A binder for this site has to cover exposed aromatic and aliphatic side chains while accommodating the charged groups around them. Burying nonpolar surface is generally favorable, but burying a charge without a partner is costly. The target was an RNase H family protein from Bacillota, and the starting design was a helical minibinder of 81 residues.

Target sequence: MKFYTDGSRINGKEGFIIGWSAVCELGVLASSSQIGGSNINAEIFAIRDLLKYLTNKRVKILDNETEVEIVTDSLTSIQIINGYLKDPLSFDLSESINYVTADKISDYIKELNERNIEVKFKHVRGHGKDSSMEKEDIWGNLFADYVATYESQKLRDSLS

Starting binder: DEDEDEDEEDEERIERMLDAILDRTKESIRRFLKKMYKFEKDEDEEIASGFEEAIDIVDDKYDEEELRLLLRSIYRMIFRR

Co-folded model of the target and the binder:
């Protein structure tokens, strides 16, 4: 089953505000925001929160599914997660929240693997038409971007 | 019972998406709809027609509930194809 994640960073009065989302054909599965952070924080938090949602025992979306495909425009997030999965001991968790987040993601992936569900990542070029992209992935990425941006804007507006 | 709980969660997921689209200025909604119409105009006539109808609702008699119902249908059509 395909899932779409994205992050957003906007300027607020006292610094950056980030938002993130995970969506699929059934709508929004996870979305949130915070004061401060980087674009990469937003992107990887979206993946973490998606997998946290999907590992919840009450969630039936993965009933009869054997695969989770996470579509993201963040090549950096994919590289951090895959690097952590390959050699977690090469990462100092105190150096970055992205590494702490990758550790949590690895735990969620392990839990899904124990349920015979494989997790795959697919990189797409975000926010623009790519002639090699499936149409579903173009729309999924656009909706994830729109929700992520909405979350960051909503938090910014609440601070005014 | 479990099926009923999942159906309520499914409604909530779609409504969160529609809130993200509709909790904006009328001008912002119109710009989104026009962009989506242009994107689908030469790709999928049914979906493009849906966005054109949505633009008409925004421009003529803005009824948020009518627009929300239409956009929910469009969202499902996008992933059905």
């Amino acid at each position: 089953m395909k899932f779409y994640t994205d992050g957003s960073r906007i300027n607020g009065k006292e610094g950056f505000i980030i938002g993130w989302s995970a969506v699929c054909e059934l709508g929004v599965l996870a979305s949130s925001s915070q004061i401060g952070g980087s674009n990469i924080n937003a992107e990887i938090f979206a993946i973490r929160d998606l997998l946290k949602y999907l590992t919840n025992k009450r969630v039936k979306i993965l009933d009869n599914e054997t695969e989770v495909e996470i579509v993201t425009d963040s090549l950096t997030s994919i590289q951090i997660i895959n690097g952590y999965l390959k050699d977690p001991l090469s990462f100092d968790l105190s150096e970055s929240i992205n590494y702490v987040t990758a550790d949590k993601i690895s735990d969620y992936i392990k839990e899904l693997n124990e349920r015979n569900i494989e997790v795959k990542f697919k990189h797409v070029r975000g926010h623009g038409k790519d002639s090699s992209m499936e149409k579903e992935d173009i729309w999924g990425n656009l909706f994830a971007d729109y929700v992520a941006t909405y979350e960051s804007q909503k938090l910014r507006d609440s601070l005014s | 019972d479990e099926d009923e709980d999942e159906d309520e969660e499914d409604e909530e997921r779609i409504e969160r998406m529609l809130d993200a689209i509709l909790d904006r200025t009328k001008e912002s909604i119109r710009r989104f709809l026009k962009k989506m119409y242009k994107f689908e105009k030469d790709e999928d006539e049914e979906i493009a027609s849906g966005f054109e109808e949505a633009i008409d609702i925004v421009d003529d008699k803005y009824d948020e509930e009518e627009l929300r119902l239409l956009l929910r249908s469009i969202y499902r059509m996008i992933f059905r194809r």

All structures and binding effects described here were computed, not measured. Each step altered the best design so far, called the reference, and was judged against it.

## Step 1: R13M

For this binder, R13M in the first helix was predicted to help binding. R13 had lain along target residues L26 through L29, touched I61 and hydrogen-bonded to Y53. Methionine gave up I61 and Y53 but kept the rest, including a backbone hydrogen bond with V28, and the binder's I14 gained one with L26. A long, uncharged side chain probably suited this largely nonpolar stretch. The variant became the reference.

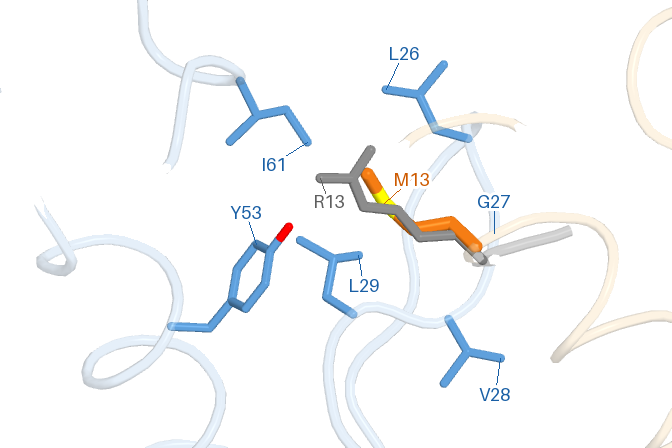
R13M beside target residues L26 to L29, Y53 and I61, with the old side chain gray, the new one orange and the target's residues blue. Each close-up shows one of several predicted models, with close polar atoms joined by dashes; the discussion ignores those that don't recur across predictions.

## Step 2: R16L

Applied to the reference, R16L in the first helix was predicted to disfavor binding strongly. R16 had rested against the target's V28 and hydrogen-bonded to both the side chain and backbone of S31. Leucine cannot make those bonds, which may explain why the variant had no reliable placement on the target.

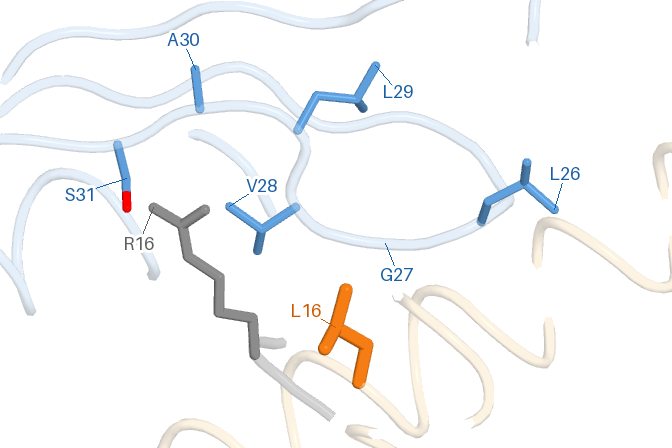
R16L, overlaid on the earlier pose, with target residues L26 to S31.

## Step 3: M36Y and E40M

By the model's reckoning, the variant with M36Y and E40M in the second helix was a much weaker binder than the reference. Y36 still met the target's W139 and added L142. M40 also touched W139, but lacked glutamate's hydrogen bond to it and its salt bridge with K135. The binder's F39 lost contact with W139 too. Either substitution, or both, could have been responsible.

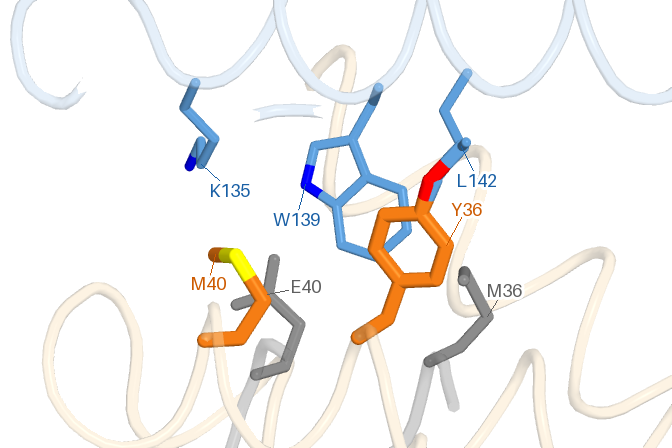
M36Y and E40M with target residues K135, W139 and L142.

## Step 4: E40Y

The complex between the target and the E40Y variant was predicted to bind more tightly than the reference. Glutamate's salt bridge with the target's K135 gave way to a ring lying against K135 and I138, with hydrogen bonds to the K135 backbone and to W139.

The binder also shifted: its M17 and I21 reached W139, and I21 met F143, while M13 left G27 and V28. The gain may have come from the ring, the new pose or both. E40Y was carried forward.

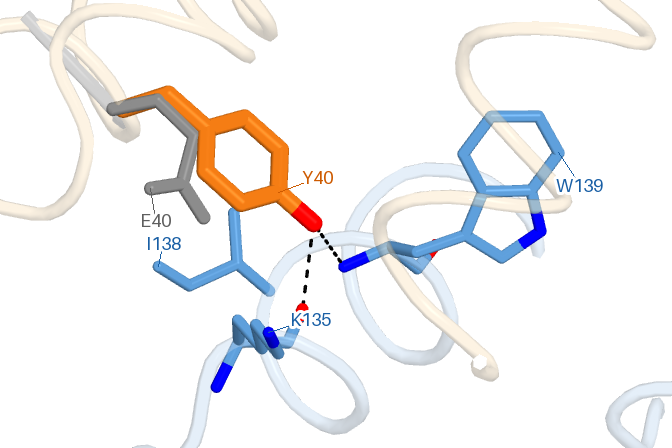
E40Y with target residues K135, I138 and W139, the old binder overlaid on the new pose.

## Step 5: M13V

For this binder, M13V was predicted to hinder binding. Valine still touched the target's L26, as methionine had, but the binder's D10 lost its contact there. Valine is short and less comfortable in a helix, so being nonpolar was apparently not enough at position 13.

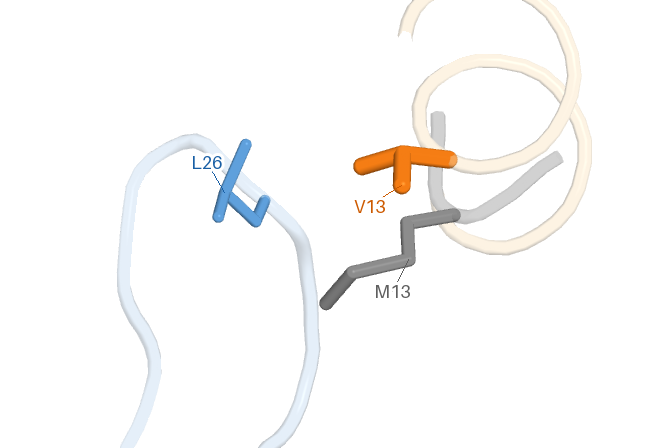
M13V beside target residue L26.

## Step 6: R24K and Y40F

Applied to the reference, R24K and Y40F together disfavored binding in the model. In the loop after the first helix, K24 kept arginine's contacts with the target's Y146 and Y150. F40 stayed against K135 and I138 but lost tyrosine's hydrogen bonds. Elsewhere, the binder's I47 reached K135, and its D42 lost a salt bridge with K129. This step alone could not separate the two substitutions.

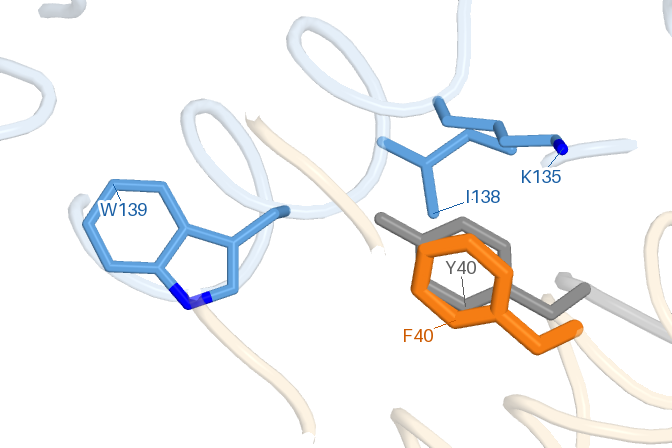
Y40F with target residues K135, I138 and W139.

## Step 7: I29A

By the model's reckoning, the I29A variant was a far weaker binder than the reference. I29, in the second helix, had only grazed the target's Y146. Alanine made no lasting contact, and the binder's R24 gained a hydrogen bond to the Y146 backbone. These changes did not explain so large a loss; isoleucine may have supported the binder's own fold.

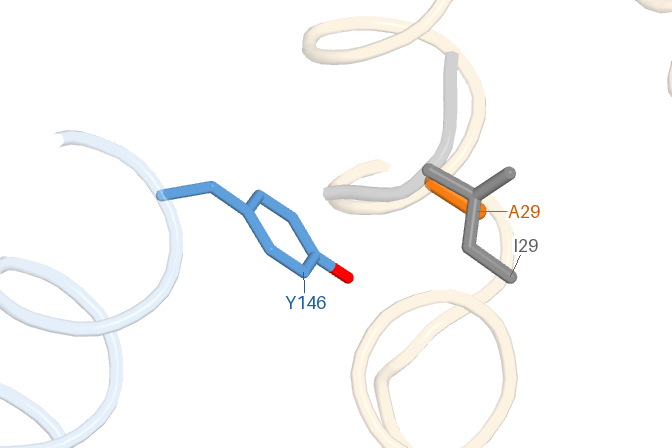
I29A near target residue Y146.

## Step 8: A20F and K35R

With A20F and K35R, the complex was predicted to bind more tightly than the reference. A20, in the first helix, had only brushed the target's V28, F143 and Y146, whereas phenylalanine settled against F143, Y146, V147 and Y150. In the second helix, R35 preserved lysine's salt bridge with D145 and added contact with L142.

Both side chains covered more nonpolar surface, plausibly outweighing the loss of the salt bridge from the binder's D42 to K129. Their separate contributions remained unknown, and both joined the reference.

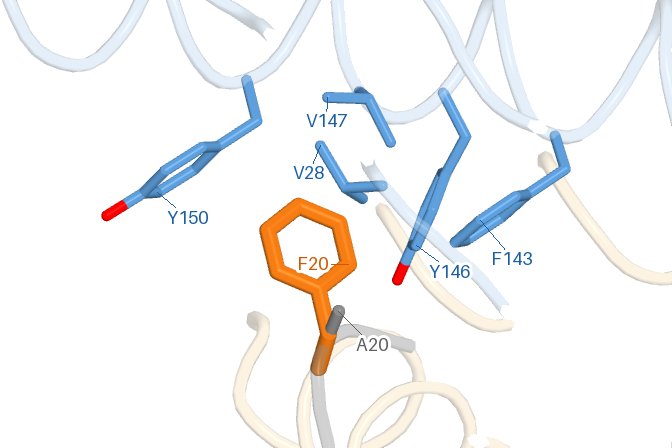
A20F with target residues V28, F143, Y146, V147 and Y150.

## Step 9: R35L

For this binder, R35L was predicted to hinder binding severely. Arginine had both leaned on the target's L142 and paired with D145, and with leucine the model found no dependable pose. Leucine could in principle cover L142, but offers nothing to a carboxylate, suggesting that the positive charge mattered.

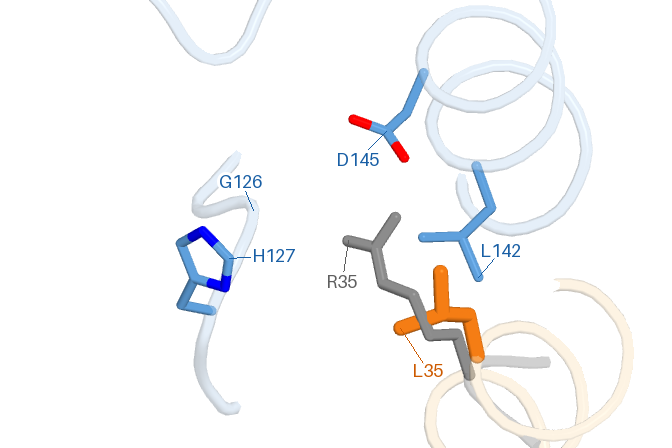
R35L, overlaid on the earlier pose, with target residues G126, H127, L142 and D145.

## Step 10: F79W

Applied to the reference, F79W in the fourth helix was predicted to disfavor binding heavily. F79 had sat among the target's E25, E136 and W139, and the variant could not be placed with confidence. The larger indole may not have fitted that space.

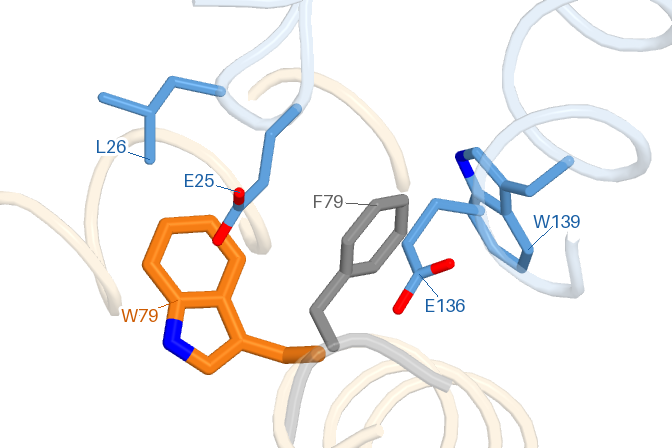
F79W, overlaid on the earlier pose, with target residues E25, L26, E136 and W139.

## Step 11: R24I and R35E

By the model's reckoning, the variant with R24I and R35E was a much weaker binder than the reference. I24 retained the contacts with the target's Y146 and Y150. E35 lost the salt bridge with D145 and scarcely reached L142, while the binder's I14 came away from L26. An acid replacing the partner of D145 was a likely cause, in keeping with R35L, though R24I may have contributed.

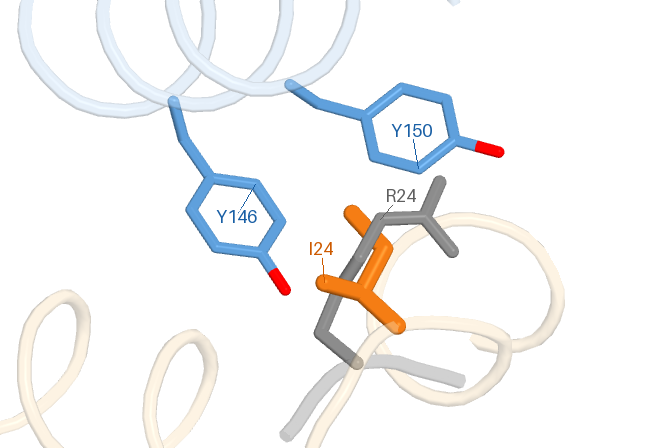
R24I with target residues Y146 and Y150.

## Step 12: F20M and F79N

The complex carrying F20M and F79N was predicted to bind far less tightly than the reference. F20 had covered the target's patch from F143 to Y150, and F79 had met E25, E136 and W139. With a flexible chain and a small amide in place of these rings, no convincing pose emerged. The loss could not be assigned to either alone.

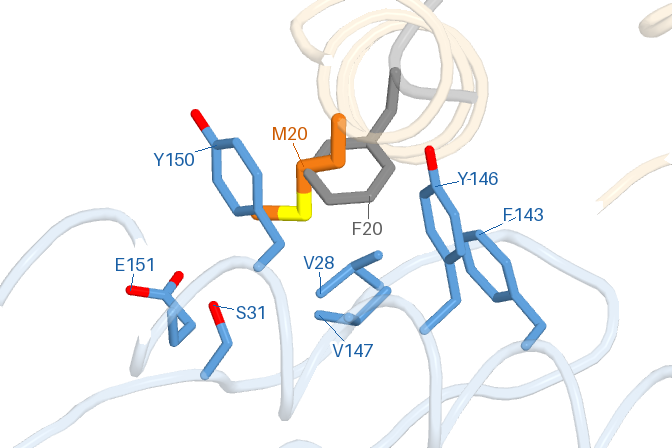
F20M with target residues V28, S31, F143, Y146, V147, Y150 and E151.

## Step 13: D10E

For this binder, D10E in the first helix was predicted to be binding-neutral. Both acids touched the target's L26, so the extra methylene seemed to offer nothing new. The reference kept D10.

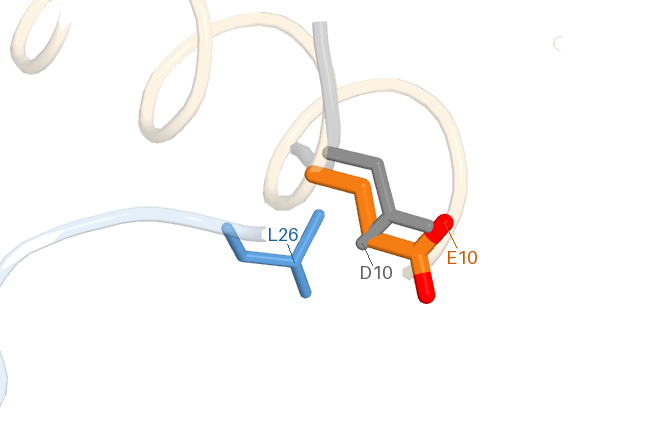
D10E beside target residue L26.

## Step 14: F79L

Applied to the reference, F79L strongly disfavored binding in the model. Leucine kept the position nonpolar, yet without the ring against the target's E25, E136 and W139, the binder's placement became uncertain. Together with F79W, this suggested that the site needed phenylalanine's particular size and flat shape.

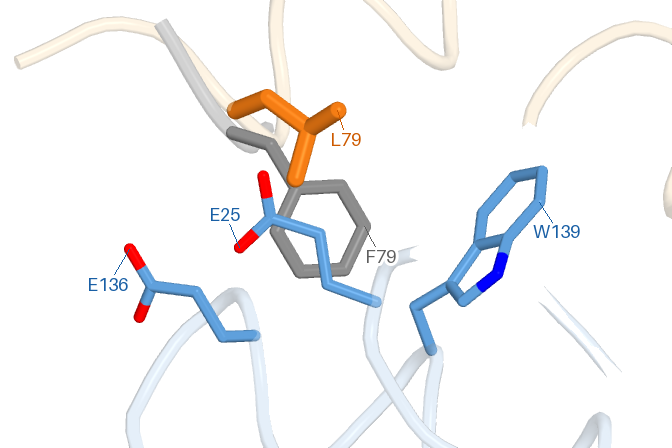
F79L, overlaid on the earlier pose, with target residues E25, E136 and W139.

## Step 15: Y40F

By the model's reckoning, the Y40F variant was about as good a binder as the reference. The ring stayed against the target's K135 and I138 while the hydrogen bonds disappeared, so the hydroxyl appeared dispensable. This pointed toward R24K as the liability in step 6, although the reference had changed since then. Y40 was retained.

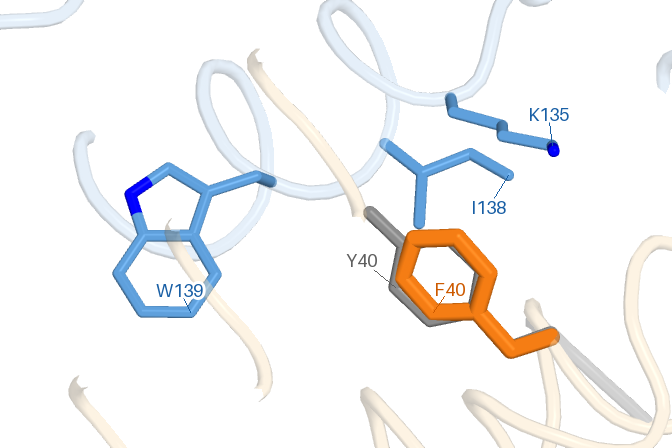
Y40F with target residues K135, I138 and W139.

## Step 16: Y75F and R81Q

With Y75F in the fourth helix and R81Q at the C terminus, the complex was predicted to bind much less tightly than the reference. Y75 had touched the target's E25 and W139 and hydrogen-bonded to the E25 backbone, while R81 had formed a salt bridge with E25. The variant had no trustworthy pose. Removing both polar links to E25 may have been the cause, but neither was tested separately.

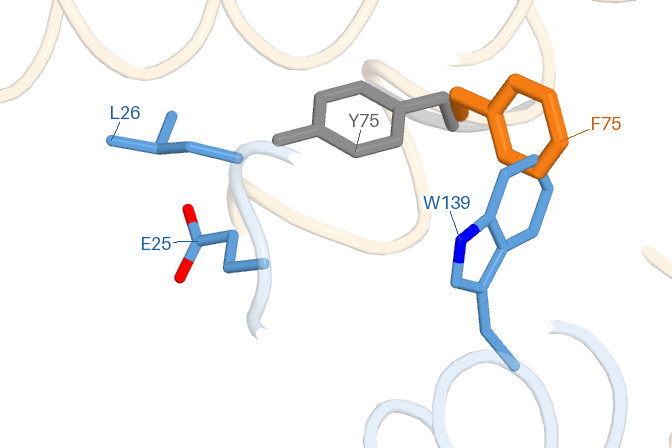
Y75F, overlaid on the earlier pose, with target residues E25, L26 and W139.

## Step 17: Y40K

For this binder, Y40K was predicted to hinder binding greatly, and the model could not settle on a pose. Lysine removed the ring that had lain against the target's K135 and I138 and put a positive charge near K135. Repulsion and lost packing could both have played a part.

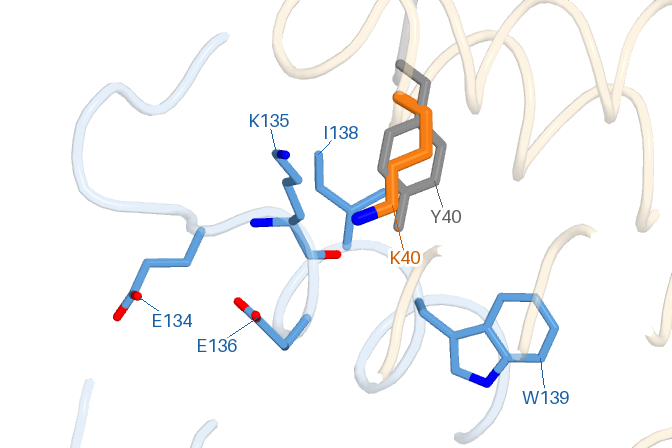
Y40K, overlaid on the earlier pose, with target residues E134, K135, E136, I138 and W139.

## Step 18: I78V

Applied to the reference, I78V in the fourth helix was binding-neutral in the model. Valine kept the target's E136 and W139 but lost K135, which gained a hydrogen bond from the backbone of the binder's M77. The binder's M17 and I21 left W139, and its D44 lost a salt bridge with K135. The contacts did not explain why this cost so little. The reference kept I78.

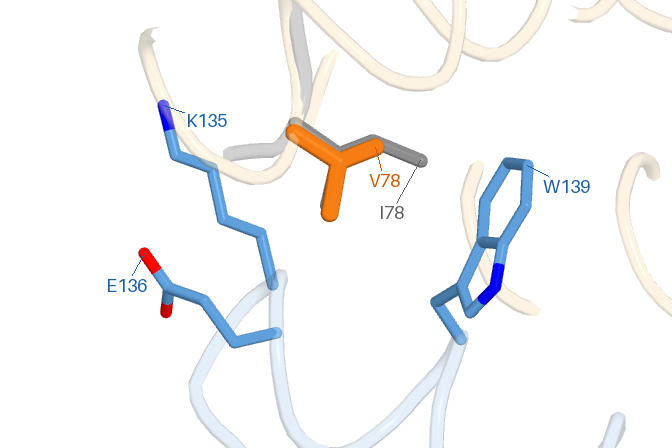
I78V with target residues K135, E136 and W139.

## What this target wants

The best design carried R13M, A20F, K35R and E40Y. It had a confidently modelled interface and was predicted to bind far better than the starting design.

Final binder: DEDEDEDEEDEEMIERMLDFILDRTKESIRRFLKRMYKFYKDEDEEIASGFEEAIDIVDDKYDEEELRLLLRSIYRMIFRR

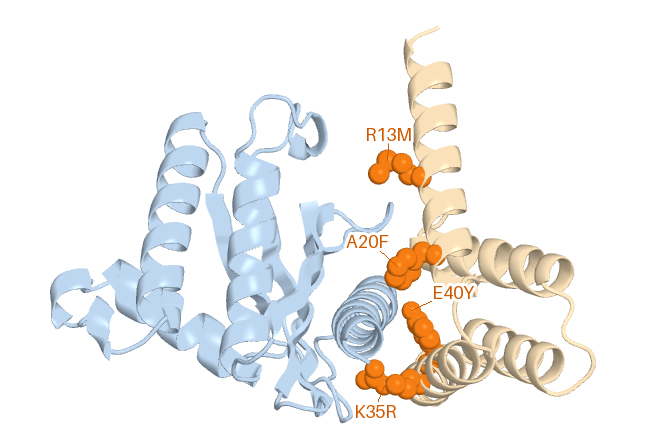
The final complex, with the target pale blue, the binder pale orange and the side chains that differ from the start as orange spheres.

The predictions favored broad nonpolar coverage of the target's W139, L142, F143 and Y146, to which the binder's M17, I21, F32, M36, F39 and F51 all contributed. Around that core, they favored methionine at binder position 13 beside L26, and an aromatic ring at 40, with or without a hydroxyl, against K135 and I138. Position 79 preferred phenylalanine to either tryptophan or leucine. F20 over the patch from F143 to Y150 and R35 beside D145 were favored as a pair.

The predictions also argued for keeping the binder's R16, R24 and I29, and for keeping Y75 and R81 as partners for the target's E25, although the evidence at 24, 75 and 81 came only from paired substitutions. Small, conservative changes were tolerated at 10 and 78. The changes to avoid, according to the model, were removing the positive charge at 35, placing lysine at 40, resizing the ring at 79, and assuming that a residue with little target contact was free to shrink.